# Nanobody mutants against the response regulator PprB

The target is the two-component response regulator PprB from Gammaproteobacteria.

Target sequence: MNKLTSAVKVLVVDDQPLIVEELCEFLESSGYRCVPCGSSQQAVQRFSEDPQIGLVLCDLHMPDMDGIELVQALQKIAGKQRAFEAIMLTGRADKQDVIKALRVGISGGCRS

Starting nanobody, numbered sequentially rather than by an antibody scheme: EVQLVESGGGLVQAGGSLRLSCVASGIQDLTIMMAWYRQPPGNERDWVATINENFKVVADSVKGRFTVSRDNAKNTLYLQMNSLEPEDTATYYCWDYEWIIWGQGTLVTVSS

In silico complex, binder last:
């Protein structure tokens, strides 16, 4: 009965503000804790400040630093001591696919 | 062998300024991504700032007061600290994400 989906925070990164707002609103109404970011720079800042972020949803195509480059930077920040999962959004996000992926990842990894 | 040596710490009155330096030796160029961390007395190390060739970001607690920069010709990373507060009292450490090394730290004490 308990939605274990709120065990970690979800970083949502997209340079389109309305998409970030819509995704975070949907995720939070579904029991997830969302950290919205409008840029890769903001994502690096939030990830560095908040060790509870354990899942990153980022758009592949962003100006300045694309989603692959962002994930690589976050991997360096996390190092060997901090685990996180990243899901690359390859265009317009499919809310069903995002929720499905979050449920699989959270059920499989976030118990302790 | 790569070494990081921090300097520039000291005692300063609240509202004052300091500039910290971190000199990297044993490499020809500074690595792409480096950071400043600080450890307040009796506490864990906290992230302060990160710089790479494409961006500079600082923690919210120091935004507008601290600036990170570097001089590649001198292999030196800087942290300019303005409007210092007693809460900024800490040992400040330089971190290199590529070589996975810390410096020895430089103590900053901010008196009220």

All structures and binding outcomes here are computational estimates, and none has been measured.

## 1. M33L and E53R

Taken together, M33L and E53R seem to hurt predicted binding relative to the starting design, which is the first reference. In that design, binder M33 in CDR1 rests against target I77, while binder E53 in CDR2 has no lasting contact. Leucine replaces a flexible side chain with a branched one, and arginine reverses a charge. The mutant cannot be placed reliably on the target, so its new contacts are unknown, and neither swap can be singled out.

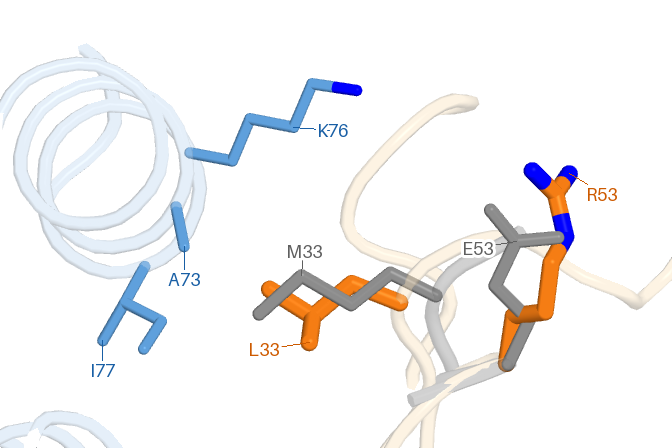
The M33L and E53R mutant near target A73, K76 and I77, with old side chains in gray, new ones in orange and target residues in blue. The close-ups each come from a single predicted structure, whose polar contacts are dashed; the description keeps to bonds found in a majority of the models.

## 2. V57I

Mutant V57I; predicted target binding is diminished. Binder V57, in CDR2, lies against Q41 and Q45 on a target helix. Isoleucine keeps the branching and hydrophobic character of valine and adds only one carbon, yet the modelled binding position becomes uncertain. The old contacts do not explain the loss. The reference keeps V57.

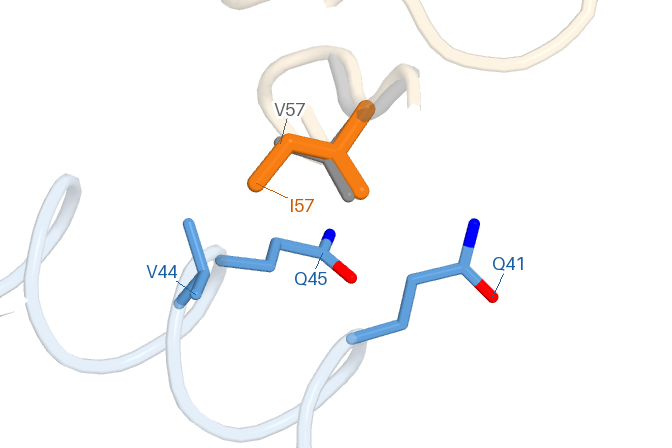
V57I laid onto the reference pose, beside target Q41, V44 and Q45.

## 3. F55S and V58Y

As a result of F55S and V58Y, both in CDR2, predicted affinity decreases. In the reference, the ring of binder F55 covers target Q41, V44 and M65, and the backbone of binder V58 hydrogen-bonds to target Q45. The mutant has no dependable placement. Serine is too small and polar to replace the ring's nonpolar surface, which is a plausible cause, though the bulky tyrosine may also contribute.

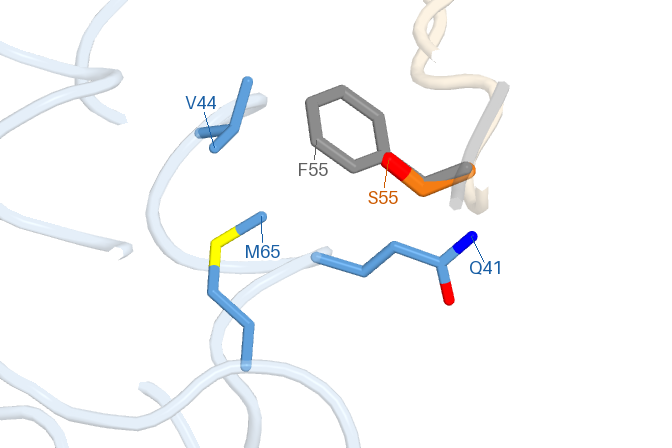
F55S laid onto the reference pose, with target Q41, V44 and M65.

## 4. M33L and V57I

Swap in M33L and V57I, and the nanobody ends up a weaker binder in the prediction. Both swaps alter hydrophobic side chains already at the interface: binder M33 meets target I77, and binder V57 meets target Q41 and Q45. The model offers no trustworthy arrangement for the new pair. V57I is already unfavorable alone on this background, so the result says little about leucine at 33.

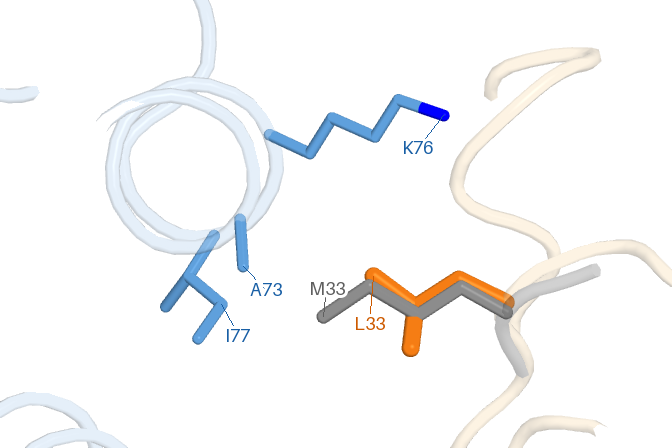
M33L laid onto the reference pose, near target A73, K76 and I77.

## 5. Y97W

The Y97W variant shows poorer predicted binding. Binder Y97, in CDR3, leans on target K76 and I77, where an aromatic ring can lie along the hydrocarbon stem of lysine and against isoleucine. Tryptophan is also aromatic, but it is larger and lacks the hydroxyl. Its position in the complex is unresolved. The inference is that this patch wants something close to tyrosine's shape, and that aromatic character alone is not enough.

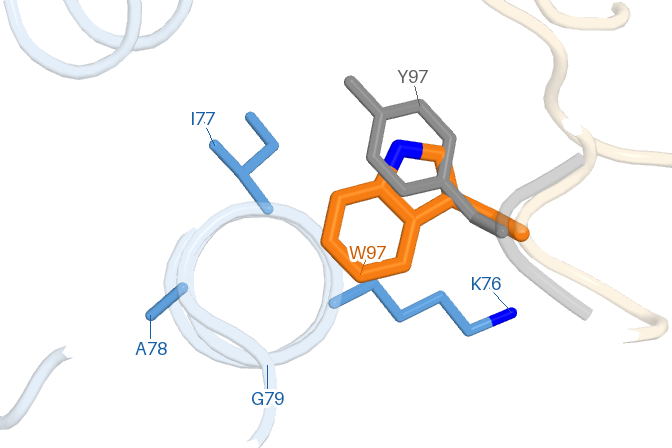
Y97W laid onto the reference pose, with target K76, I77, A78 and G79.

## 6. F55N

On its own, F55N seems to hurt predicted binding. Asparagine puts a short polar amide where the binder's phenyl ring meets target Q41, V44 and M65, and the model no longer settles on a binding position. An amide could in principle hydrogen-bond to glutamine, but it is a poor partner for valine and methionine. Losing the ring's broad contact is the likely cost, and the reference keeps F55.

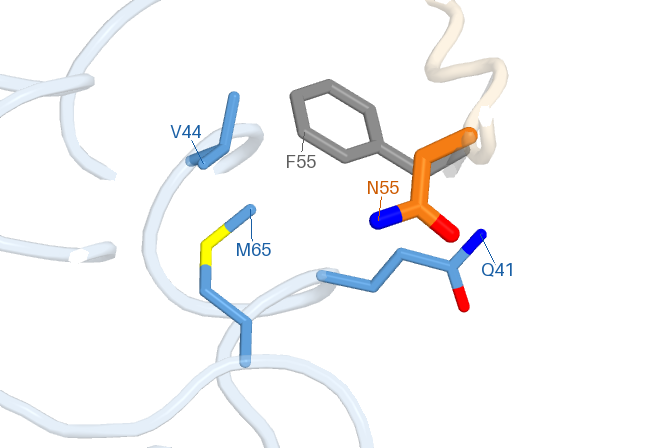
F55N laid onto the reference pose, facing target Q41, V44 and M65.

## 7. E53R and V57I

Mutant E53R with V57I; computed target binding is diminished. Binder E53 has no regular partner to lose, whereas binder V57 sits against target Q41 and Q45. The mutant's placement is too uncertain to assign new contacts. Arginine does not rescue the isoleucine swap here, and its own effect remains unknown. The starting design is still the reference.

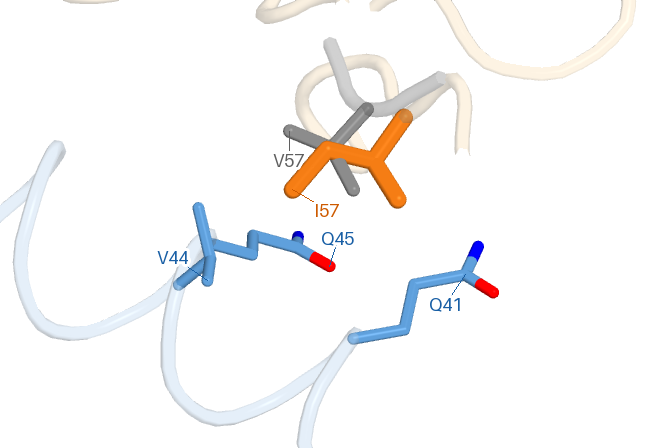
V57I in the double mutant, with target Q41, V44 and Q45.

## 8. W99L

As a result of W99L, predicted affinity increases. Binder position 99, in CDR3, makes no sustained contact with the target as either tryptophan or leucine, so direct contacts do not explain the gain. One possibility is that the smaller side chain helps the loop present binder Y97, which meets target K76 and I77, and binder E98, which forms a salt bridge with target K76. W99L is carried forward into the new reference.

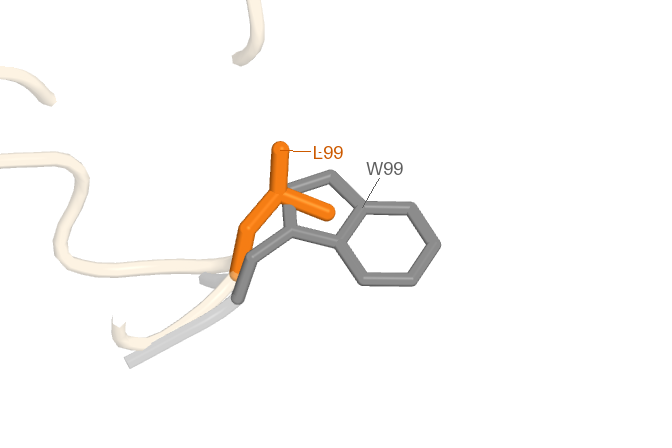
W99L, with no target residue close enough to be drawn.

## 9. E53N and V57I

Swap in E53N and V57I, and the nanobody is predicted to end up a much weaker binder than the W99L reference. Asparagine removes the negative charge from binder position 53, which has no steady partner, while isoleucine enlarges the side chain facing target Q41 and Q45. No reliable complex emerges, and the loss cannot be divided between the swaps. Neither is kept.

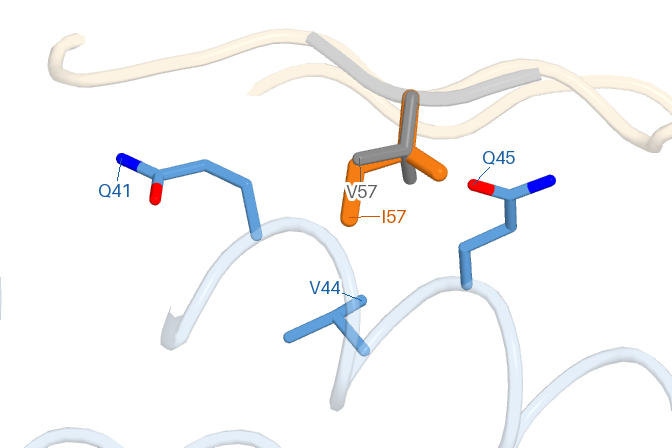
V57I laid onto the reference pose, next to target Q41, V44 and Q45.

## 10. F55T

The F55T variant shows far poorer predicted binding. Threonine offers a methyl group, but it is short and partly polar, and probably cannot reach from Q41 and V44 on the target helix to M65 in the target loop as binder F55 does. The mutant's orientation on the target is left in doubt. This agrees with the serine and asparagine mutants, which also give up the ring.

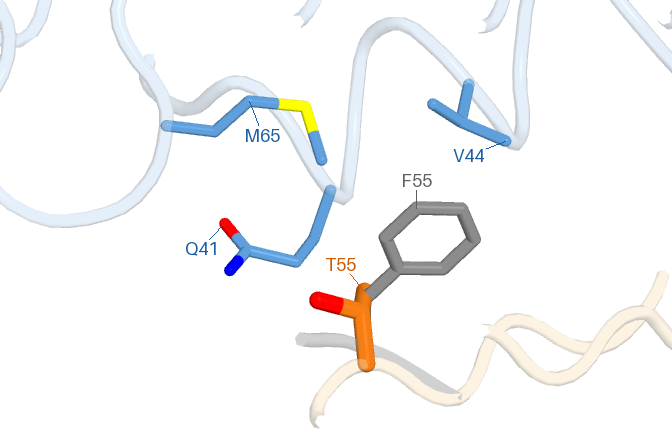
F55T laid onto the reference pose, with target Q41, V44 and M65.

## 11. V57I with L99 in place

On the W99L reference, V57I seems to hurt predicted binding. Binder V57 touches target Q41 and Q45, but with isoleucine the model gives no firm placement from which to read contacts. The change in CDR3 has not made this CDR2 swap favorable, and the reason remains unclear. Valine stays in the reference.

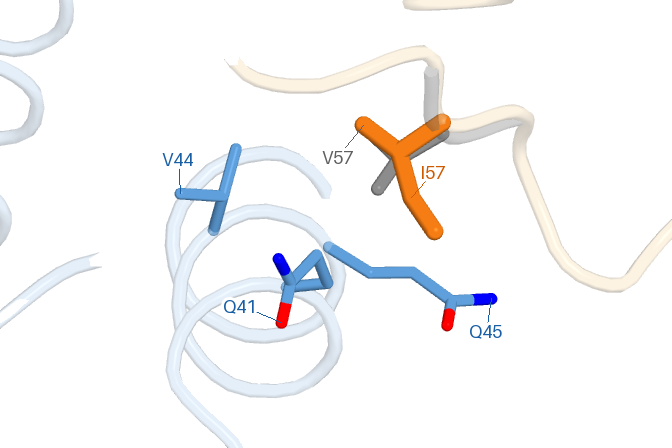
V57I beside target Q41, V44 and Q45.

## 12. F55L

Mutant F55L; predicted target binding is greatly diminished. Leucine keeps binder position 55 hydrophobic, so this swap separates nonpolar character from ring shape. The contacts of F55 with target Q41, V44 and M65 give way to an ill-defined complex. Together with the polar replacements, this suggests that the site needs the reach and flat face of phenylalanine, which a smaller, branched hydrocarbon does not supply.

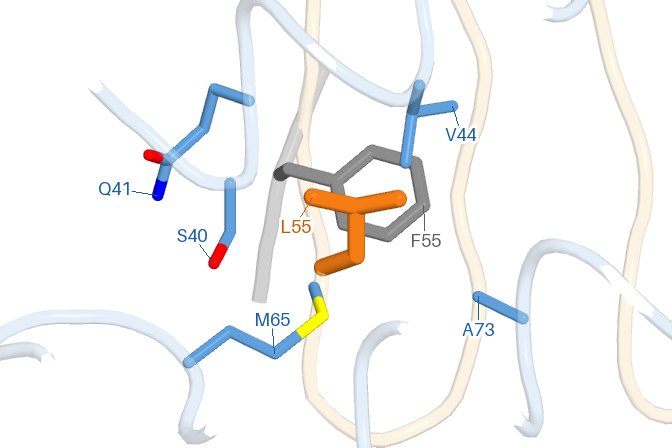
F55L among target S40, Q41, V44, M65 and A73.

## 13. N52L and E53R

As a result of N52L and E53R, both in CDR2, predicted affinity increases sharply. Binder N52 only grazes target M65, whereas L52 settles against it, giving the methionine a nonpolar partner in place of an amide. Binder position 53 has no steady contact before or after the swap in this comparison. The leucine contact is the visible change, but the charge reversal could also help, and no mutant separates the two. Both swaps join W99L in the new reference.

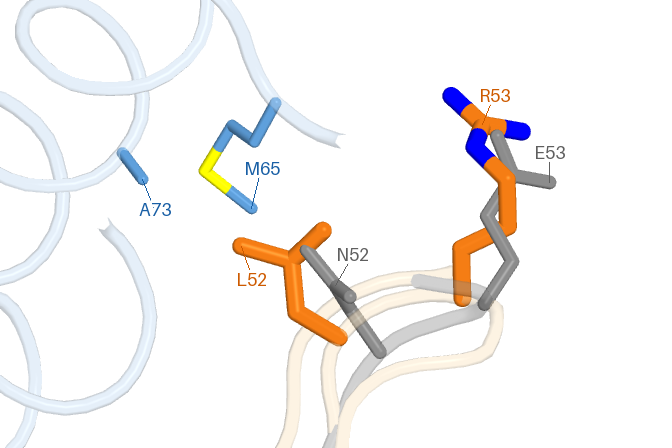
N52L and E53R, with target M65 and A73.

## 14. L52I and Y97D

Swap in L52I and Y97D, and the nanobody ends up a far weaker binder in the model. Isoleucine moves the branch closer to the backbone at binder position 52, which may alter the fit against target M65. Aspartate at binder position 97 might be expected to attract target K76, but it gives up the ring that lies on K76 and I77, and adds a negative charge beside binder E98. With the complex poorly defined, either swap or both could be responsible.

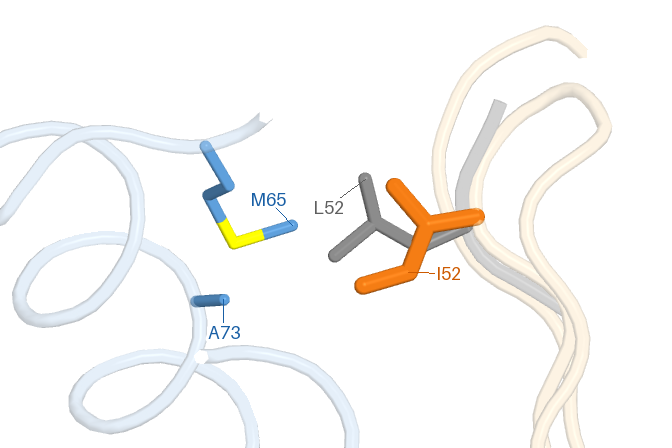
L52I laid onto the reference pose, near target M65 and A73.

## 15. V58S

The V58S variant shows essentially unchanged predicted binding. Binder V58 hydrogen-bonds to target Q45 through its backbone, while S58 only brushes that residue. Neither the valine side chain nor this bond appears essential, since both can go at little computed cost. With no gain from the swap, the reference keeps V58.

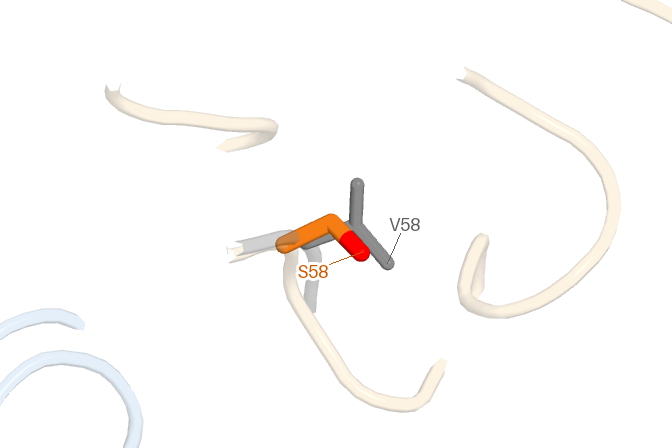
V58S, with no target residue near enough to be drawn.

## 16. V57I with L52, R53 and L99 in place

On this reference, V57I seems to help predicted binding. Binder V57 now lies against target Q41 and V44, and I57 keeps those contacts while also reaching Q45. The backbone hydrogen bond from binder V58 to target Q45 is lost, consistent with its apparent dispensability in mutant 15.

The same swap is unfavorable in mutants 2 and 11, and the latter differs from this one only at positions 52 and 53. Those swaps may seat CDR2 so that the extra carbon becomes useful. V57I is carried forward.

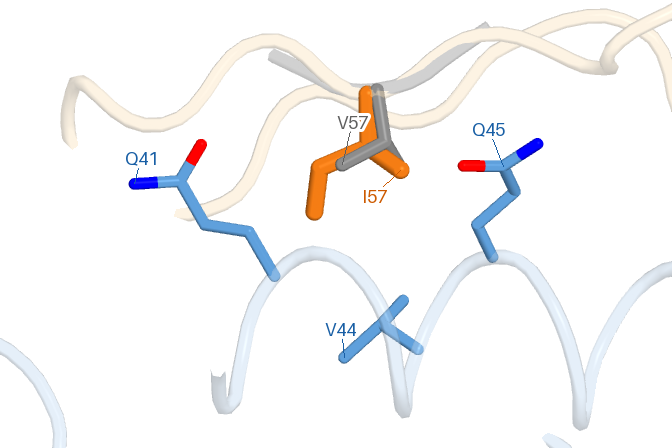
V57I alongside target Q41, V44 and Q45.

## 17. Y97R

Mutant Y97R; computed target binding is strongly diminished. The swap replaces the binder ring lying on target K76 and I77 with a long, flexible, positive side chain, and the model cannot place the mutant with confidence. Repulsion from K76 may contribute. However, neutral tryptophan and the aspartate-containing mutant also fare poorly, so loss of tyrosine's particular fit is the more general inference. The reference keeps Y97.

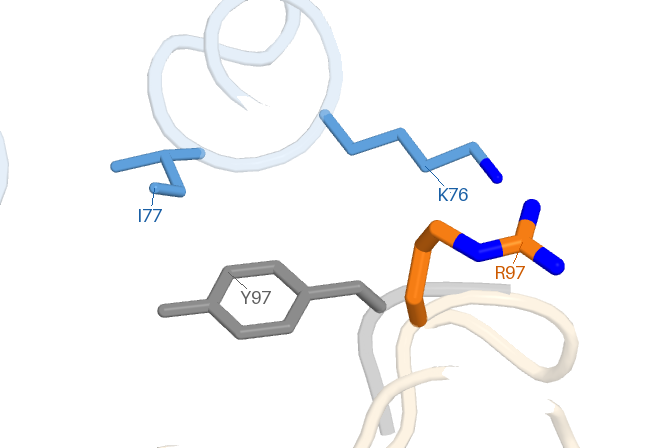
Y97R laid onto the reference pose, with target K76 and I77.

## The resulting design

Mutant 16 is the overall best. It carries N52L, E53R, V57I and W99L, has a confidently modelled interface, and is predicted to bind far better than the starting design.

Final sequence: EVQLVESGGGLVQAGGSLRLSCVASGIQDLTIMMAWYRQPPGNERDWVATILRNFKIVADSVKGRFTVSRDNAKNTLYLQMNSLEPEDTATYYCWDYELIIWGQGTLVTVSS

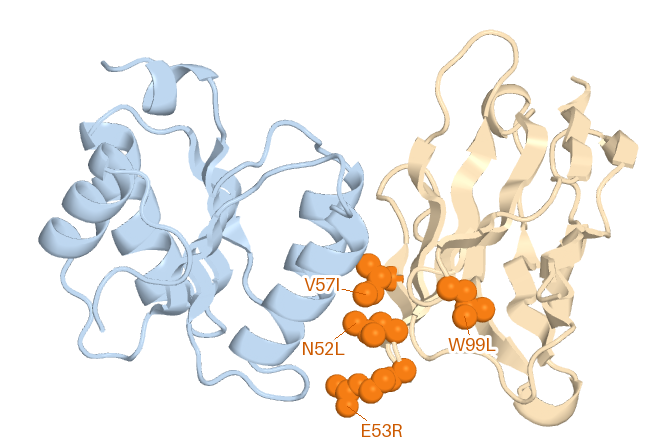
The whole final complex, with the target in pale blue, the binder in pale orange and side chains that differ from the start as orange spheres.

## What the predictions favor against PprB

The predictions favor a hydrophobic CDR2 face against the target helix bearing Q41, V44 and Q45 and the loop bearing D64 and M65. In the final model, binder F55 meets target Q41, D64 and M65, L52 rests on M65, and I57 covers Q41, V44 and Q45. Binder R53 forms a salt bridge with target E69 there, although that bridge is not steady when the swap first appears. L52 and R53 are supported as a pair, and isoleucine at 57 is favored only in their company.

At target A73, K76 and I77, the model pairs nonpolar surface with a negative charge. Binder M33 touches each of those residues, Y97 lies along K76 and I77, and E98 forms a salt bridge with K76. Nearby, binder position 99 does better with leucine than tryptophan, despite making no steady contact.

The framework also contributes, though no mutant tests it. Binder W47 lies against target Q45, S48 and E49, and binder D60 and K63 hydrogen-bond to Q45. D60 also forms a salt bridge with target R46 and a backbone hydrogen bond with target E49, whose like charge sits close by.

The predictions argue most clearly against smaller side chains at binder position 55, whether polar or hydrophobic, and against tryptophan or arginine at 97. Aspartate at 97, isoleucine at 52, asparagine at 53, leucine at 33 and tyrosine at 58 appear only in unfavorable double mutants, so the case against each is less certain. Position 58 tolerates serine, whereas the rings of F55 and Y97 are the features most worth keeping.